# Stepwise replacements in a minibinder against an Hsp90 ATPase activator homolog

The target is the activator of Hsp90 ATPase homolog 1-like protein from Salinicoccus.

Target sequence: MTERIDEANLMISAPQETLYQAFLKEEAFKSWFTPNDMTSEIESFDPTEGGTFVVNLFYDDEEATGKTAGNTDRFTGTFKVLNPYNRVVFDIDFDTEDEQYKAVMEQEWTLIDQGNETEVNVVCRNVPDGVDQTEHERALILNLYRLADYVGATE

Starting minibinder sequence: MKRYRVRVNRPVLEAAFRGEDAEEVAANLEILEDDGSDTLLVSATDEVLVDLGMRGGVELLRFVPN

Backbone model:
């Protein structure tokens, strides 16, 4: 069996630079990266190559089972590539002893200038086995909707 | 709920309003403007639009501020 790839894309009516900056500002990242059915806390956020960030996601549904503890997902990200204004790559490492969530996932975000719009792509590699691909790709598309809404590009 | 311009595949959209998820779709998507073309202005949750998009029923064109 070959390597699993989870991916999504969306054409967003915003400049490439505006979208790129939404990855580097803690308030922006928190706003668009937090799923609609969750809340979050960002414990740290260092947007430099090699810098890390730590996020706690809390499911609004108290009965939901998180990936790390109770109804939560806690993860550490590491920025690998910050290439203005076309590419952001970071790893996601869930803080868990559960084997099904132990893989360190890579997220590669690319921003391709299309004139009046920017094509935003995300490709995730080495996704933990416990993460359902269809549900993950749905969540990635929802992230893209929130990014578009955050930047105000779809007026 | 947010306002969106969307391009629709009408047979797929119509099927969603009659199918297993009809009540959920009706609760989470309202057609605001329909001129008979392949585009609509809707008020919808992100979730219902993404789910319809995964079935090939809708394509997001733009977010429309209130």
């Amino acid at each position: 069996m070959t390597e699993r790839i989870d991916e999504a894309n969306l054409m967003i009516s915003a400049p490439q630079e505006t979208l790129y900056q939404a990855f580097l500002k803690e308030e922006a990242f928190k706003s668009w990266f937090t799923p609609n059915d969750m809340t979050s806390e960002i414990e740290s956020f260092d947007p430099t190559e090699g810098g890390t960030f730590v996020v706690n996601l809390f499911y609004d549904d108290e009965e939901a089972t998180g990936k790390t503890a109770g109804n939560t997902d806690r993860f550490t990200g590491t920025f690998k590539v910050l290439n203005p204004y076309n590419r952001v790559v970071f790893d996601i490492d869930f803080d868990t002893e559960d084997e099904q969530y132990k893989a360190v996932m890579e997220q590669e975000w690319t921003l391709i200038d299309q004139g009046n719009e920017t094509e935003v792509n995300v490709v995730c590699r080495n996704v933990p086995d416990g993460v359902d691909q269809t549900e993950h790709e749905r969540a990635l598309i929802l992230n893209l909707y929130r990014l578009a809404d955050y930047v105000g590009a779809t007026e | 709920m947010k306002r969106y311009r969307v391009r629709v595949n009408r047979p797929v959209l119509e099927a969603a309003f009659r199918g297993e998820d009809a009540e959920e779709v009706a609760a989470n998507l309202e057609i605001l403007e329909d001129d008979g073309s392949d585009t609509l202005l809707v008020s919808a949750t992100d979730e219902v639009l993404v789910d319809l998009g995964m079935r090939g029923g809708v394509e997001l064109l733009r977010f429309v501020p209130n």

All structures and effects described here come from computation, and none from experiment.

## Step 1: F63Q

The binder replacement F63Q leaves predicted binding essentially unchanged. F63, on strand 4, rests against target D149, whereas glutamine only grazes it. The phenyl ring therefore seems to contribute little here. The starting design remains the incumbent, the best design so far.

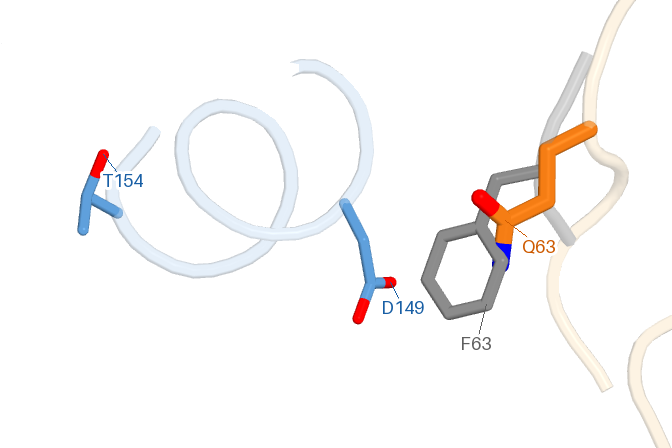
F63Q near target D149 and T154, with the old side chain in gray, the new one in orange and target residues in blue. Only one of the repeated predictions is pictured each time, with dashes for its possible hydrogen bonds; only those that persist from model to model count as bonds in the text.

## Step 2: V50I

With V50I, predicted binding is much weaker. V50, on binder helix 3, sits against I141, L142 and Y145, a hydrophobic patch on a target helix. Isoleucine adds just one methylene group, yet the binder can no longer be placed reliably, which suggests a tight fit. Valine stays.

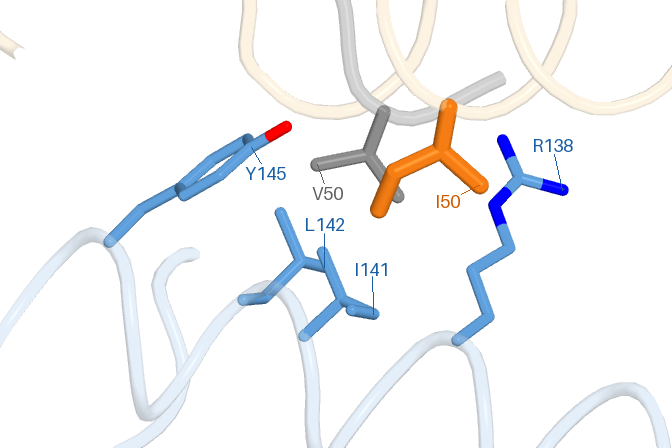
V50I with target R138, I141, L142 and Y145.

## Step 3: V50L

V50L scores below the incumbent and is dropped. Leucine generally suits a helix better than valine, but no dependable binding geometry emerges. As with isoleucine, the extra bulk probably crowds target I141, L142 and Y145.

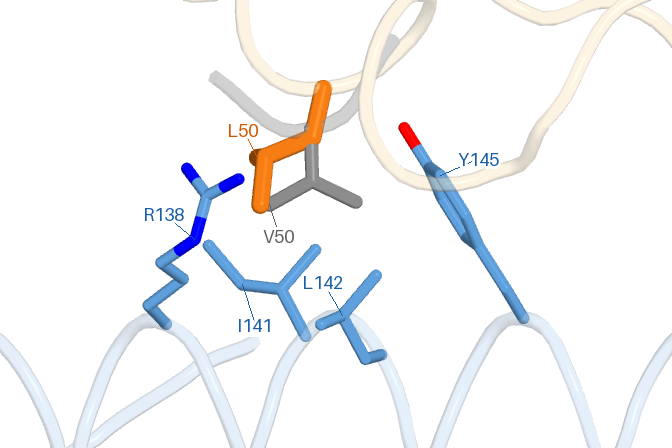
V50L beside target R138, I141, L142 and Y145.

## Step 4: D46F and E47D

Together, D46F and E47D greatly reduce predicted binding. In helix 3 of the incumbent, D46 lies against target Y145, while E47 touches target L142 and hydrogen-bonds to target N36. With a bulky ring at one position and a shorter acid at the other, the binder's placement becomes uncertain. Either replacement could be responsible, and neither is kept.

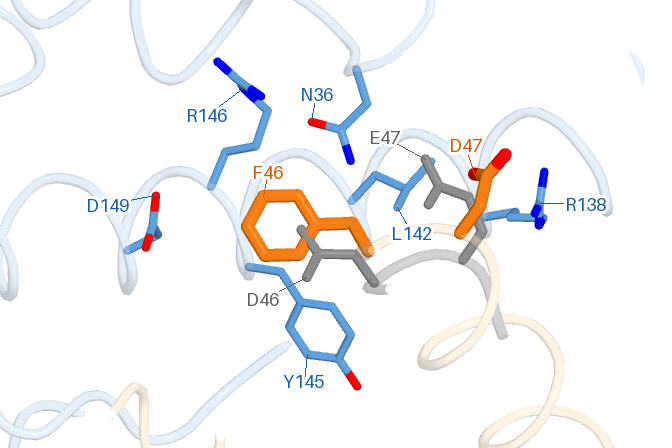
D46F and E47D with target N36, R138, L142, Y145, R146 and D149.

## Step 5: L61V and Y63 from F63

The pair L61V and F63Y improves predicted binding and becomes the incumbent. On binder strand 4, L61 has no consistent partner, whereas V61 contacts target L10, I12 and Y145 and forms backbone-to-backbone hydrogen bonds with target M11 and S13. Y63 retains the contact with target D149 and also reaches G152 and A153.

Elsewhere, binder R7 gains a salt bridge to target E117, binder L60 moves from target L10 and Y145 to M11 and I12, and binder M54 loses its contact with target R138. The gain plausibly reflects strand 4 pairing with the edge of a target strand, which would suit valine's preference for extended backbones, but neither replacement can be credited alone.

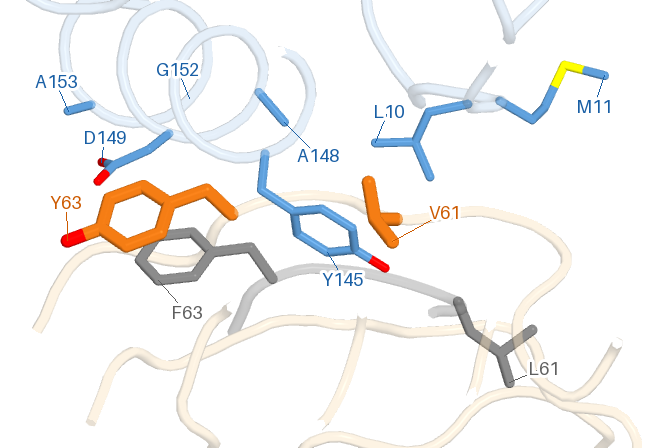
L61V and F63Y with target L10, M11, Y145, D149, G152 and A153.

## Step 6: G53A

The G53A variant is expected to be a much weaker binder. G53, in helix 3, makes no persistent contact with the target, yet adding a methyl group leaves the complex poorly defined. Direct contacts do not explain this, although there may simply be no room for a side chain. Glycine is retained.

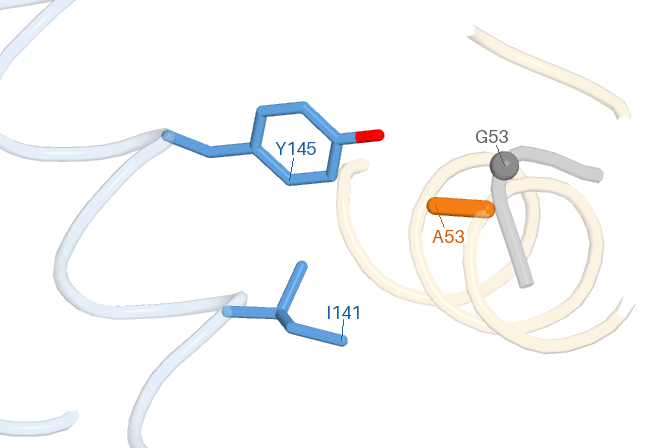
G53A near target I141 and Y145.

## Step 7: E47Q and Y63K

Combining E47Q with Y63K sharply reduces predicted binding, so the incumbent stands. Binder E47 touches target L142, and binder Y63 lies across target D149, G152 and A153. Lysine might in principle pair with that aspartate, but the variant finds no reliable position on the target. The loss of the ring cannot be separated from the changes in charge.

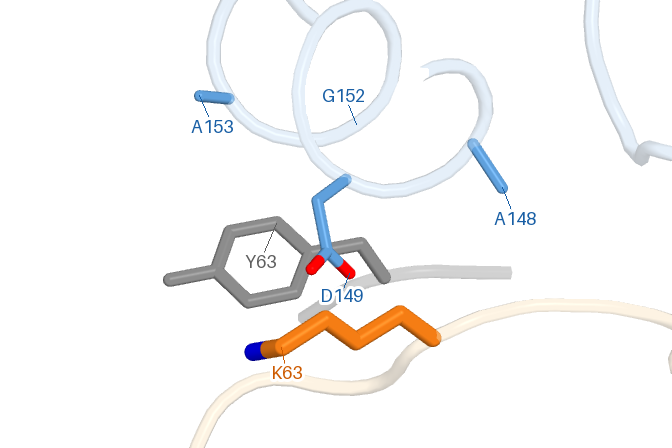
Y63K with target A148, D149, G152 and A153.

## Step 8: E59D

E59D scores far below the incumbent and is discarded. Both acids, on binder strand 4, only brush target M11, so local contacts do not account for the drop. However, binder R7 loses its salt bridge to target E117 and binder V61 loses contact with target I12, hinting that the strand sits less well.

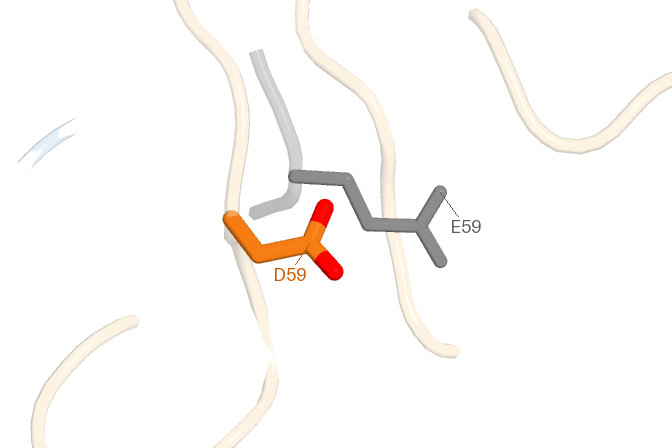
E59D, with no target residue close enough to be drawn.

## Step 9: D51T

Predicted binding is much weaker with D51T. D51, on binder helix 3, forms a salt bridge with target R138, which neutral threonine reduces to a hydrogen bond. Binder E47 and V50 gain contacts with R138, but binder L60 slips from target M11 and I12 to L10, and the bridge from binder R7 to target E117 breaks. The negative charge appears to help position the binder, and D51 stays.

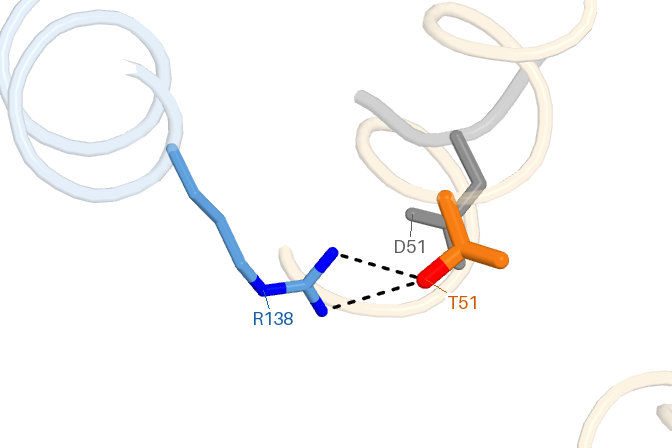
D51T beside target R138.

## Step 10: L49I

L49I strongly reduces predicted binding and is not kept. L49, in binder helix 3, leans on target Y145, which isoleucine hardly reaches. The binder shifts, and its K2, R7 and L60 lose contacts with target D149, E117 and M11, respectively. Since the two side chains are isomers, the position of the branch probably matters more than hydrophobicity.

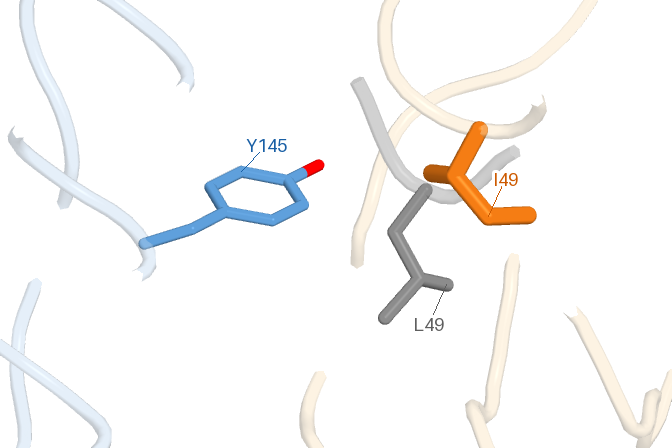
L49I beside target Y145.

## Step 11: L60T

With L60T, predicted binding is much stronger, and this variant becomes the incumbent. L60, on binder strand 4, contacts target M11, I12, S13 and E117. Threonine gives up I12, keeps the others and adds a hydrogen bond to E117. A small, strand-favoring residue with a hydroxyl likely suits this partly polar surface better than leucine does.

Binder Y4 also gains a hydrogen bond to target D149, and binder V50 reaches target R138. The improvement comes even though binder D46 approaches the like-charged target D149, and binder E47 and V61 loosen from target L142 and I12, respectively.

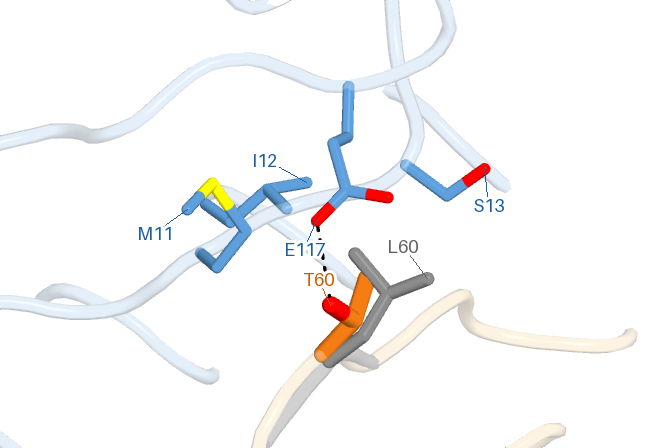
L60T with target M11, I12, S13 and E117.

## Step 12: D46E

D46E scores far below the incumbent. The longer acid on helix 3 still contacts target Y145 and adds a hydrogen bond to target N36, but it remains near the negative charge of target D149. Binder V61 regains target I12, while binder K2 loses its close fit against D149. The added length may disturb this charged cluster, though the contacts do not clearly explain so large a loss. Aspartate stays.

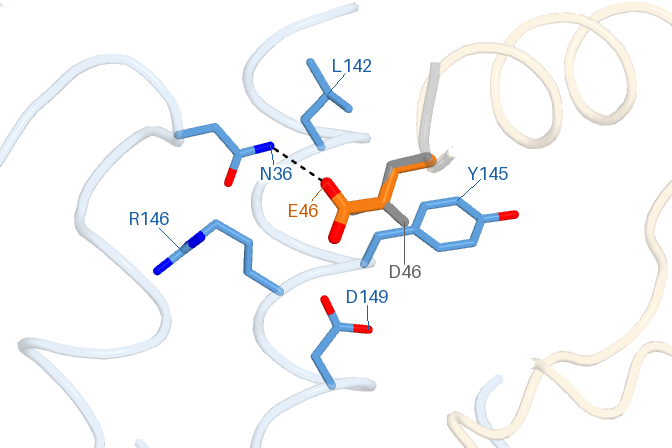
D46E with target N36, L142, Y145, R146 and D149.

## Step 13: E47D and V50A

A design carrying E47D and V50A is expected to be a much weaker binder and is set aside. Binder E47 only skims target N36, R138 and L142, whereas D47 forms a salt bridge with R138. Alanine, however, keeps only I141 of valine's target partners R138, I141, L142 and Y145, and binder Y4 loses its hydrogen bond to target D149. Lost hydrophobic contact may outweigh the new charge pair, although the replacements are not tested separately.

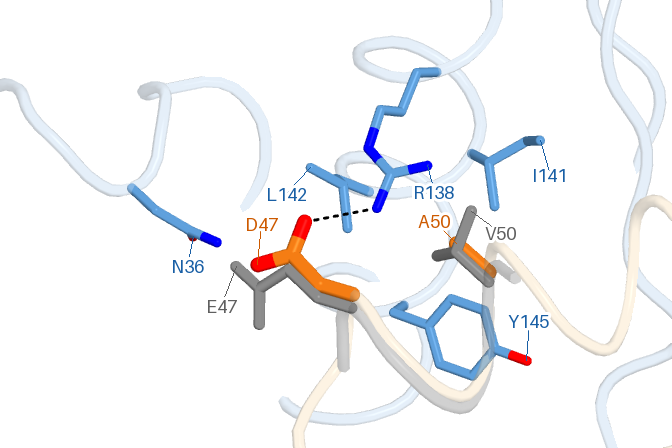
E47D and V50A with target N36, R138, I141, L142 and Y145.

## Step 14: G53A

G53A, now made in the incumbent carrying T60, again greatly reduces predicted binding. The glycine still lacks a stable target contact, and the alanine variant again cannot be positioned with confidence. The repeat supports a need for minimal bulk at this point in helix 3, and G53 remains.

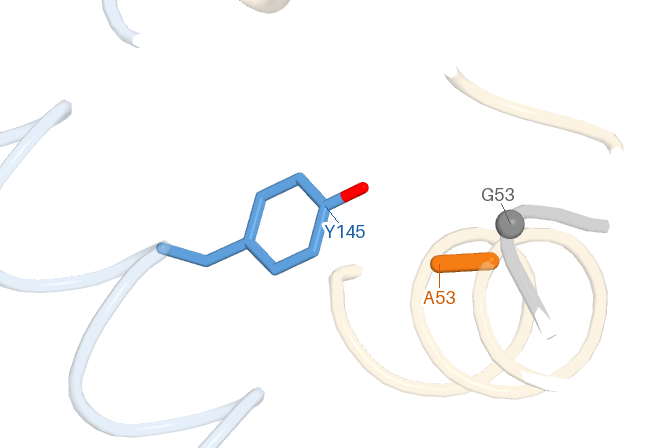
G53A near target Y145.

## Step 15: Y4W and E59L

Predicted binding is about the same with Y4W and E59L, so the incumbent is retained. On binder strand 1, Y4 contacts target Y145 and hydrogen-bonds to D149, while tryptophan trades that bond for broader contact with target Y145, A148 and D149. Binder L59, like E59, scarcely meets target M11. Binder E47 regains target L142, but binder D46 moves off target Y145 and D149, and binder P65 off target G152. These gains and losses may cancel.

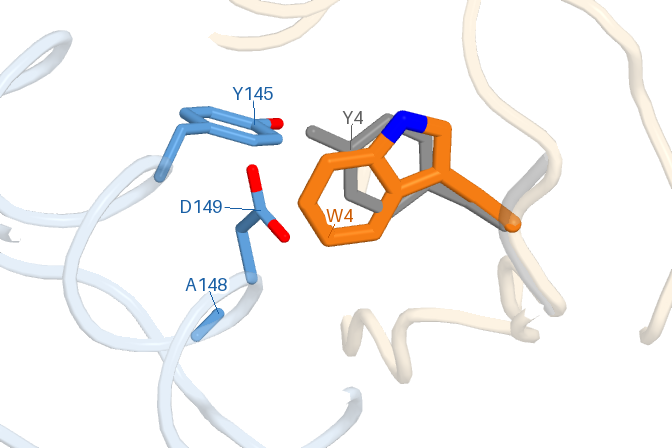
Y4W with target Y145, A148 and D149.

## Step 16: E47N and V50A

E47N with V50A scores far below the incumbent, and neither is carried forward. Binder N47 hydrogen-bonds to target R138, which glutamate only grazes, but binder A50 makes just marginal contact with target I141 and Y145. As in step 13, a new polar interaction apparently fails to make up for an underfilled hydrophobic patch.

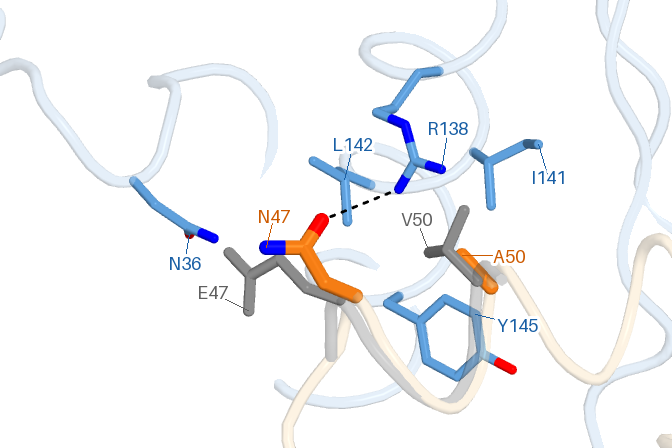
E47N and V50A with target N36, R138, I141, L142 and Y145.

## Step 17: M54D

M54D improves predicted binding and joins the incumbent. At this helix 3 position, both methionine and aspartate make only glancing contact with target R138 and I141. Binder E47 regains target L142, while binder V50 loses R138. These contacts do not readily explain the gain, though longer-range attraction between the new acid and the target arginine is plausible.

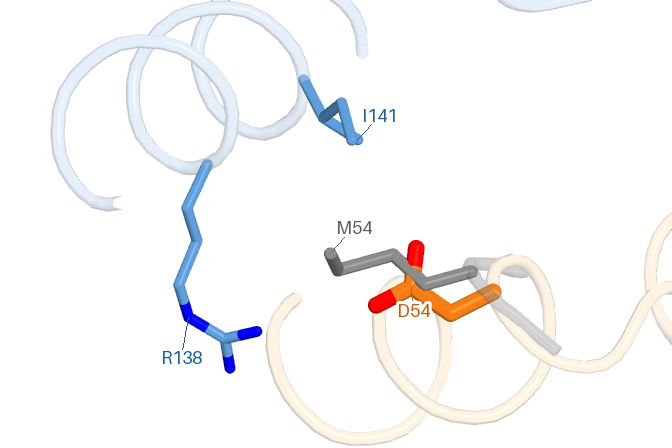
M54D near target R138 and I141.

## Step 18: E47F

Predicted binding is weaker with E47F, and glutamate stays. Both side chains lie against target L142. Binder D46 gains contacts with target N36 and L142 and draws away from D149, so the contacts offer no clear cause for the loss. An acid may simply suit the neighborhood of target R138 better than an aromatic ring.

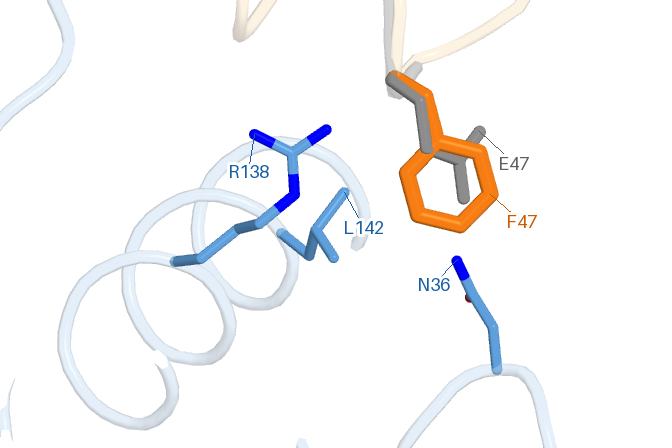
E47F with target N36, R138 and L142.

## The design with M54D, L60T, L61V and F63Y

The best design overall is the incumbent from step 17. It scores far above the starting design, and its interface is predicted with confidence.

Final sequence: MKRYRVRVNRPVLEAAFRGEDAEEVAANLEILEDDGSDTLLVSATDEVLVDLGDRGGVETVRYVPN

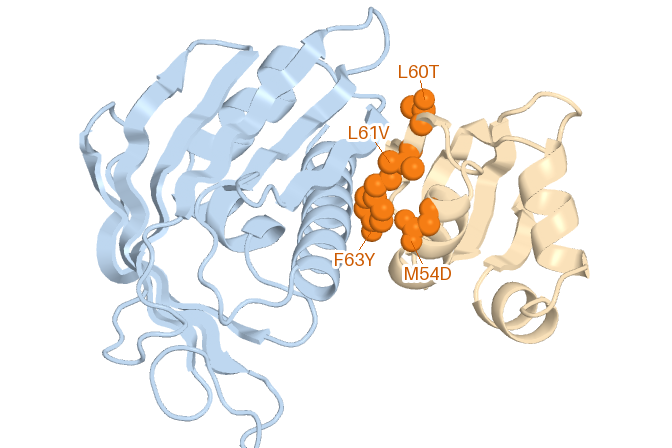
The whole final complex, with the target in pale blue, the binder in pale orange and side chains that differ from the start as orange spheres.

## What the predictions favor

The predictions favor a binder that engages both the target helix from R138 to A153 and the target segment from L10 to S13. On binder helix 3, valine at 50 fits target I141, L142 and Y145, leucine at 49 also meets Y145, and position 53 is best left as glycine. Acids surround this core: binder D51 pairs with target R138, D54 lies near it, and D46 and E47 rest against target Y145 and L142.

On binder strand 4, the predictions favor threonine at 60, hydrogen-bonded to target E117. They also favor V61 and Y63 as a pair, the first bonding through its backbone to target M11 and S13, the second covering target D149, G152 and A153. Binder Y4 contacts target Y145 and D149. Binder K2, R7 and R62, which are never varied, form salt bridges with target D149, E117 and E155, respectively.

Binder changes to avoid are larger residues at 50, and probably smaller ones, along with isoleucine at 49, alanine at 53, threonine at 51, glutamate at 46, phenylalanine at 47 and aspartate at 59. Many of these look conservative, yet against this target a single added, removed or moved carbon can greatly weaken predicted binding.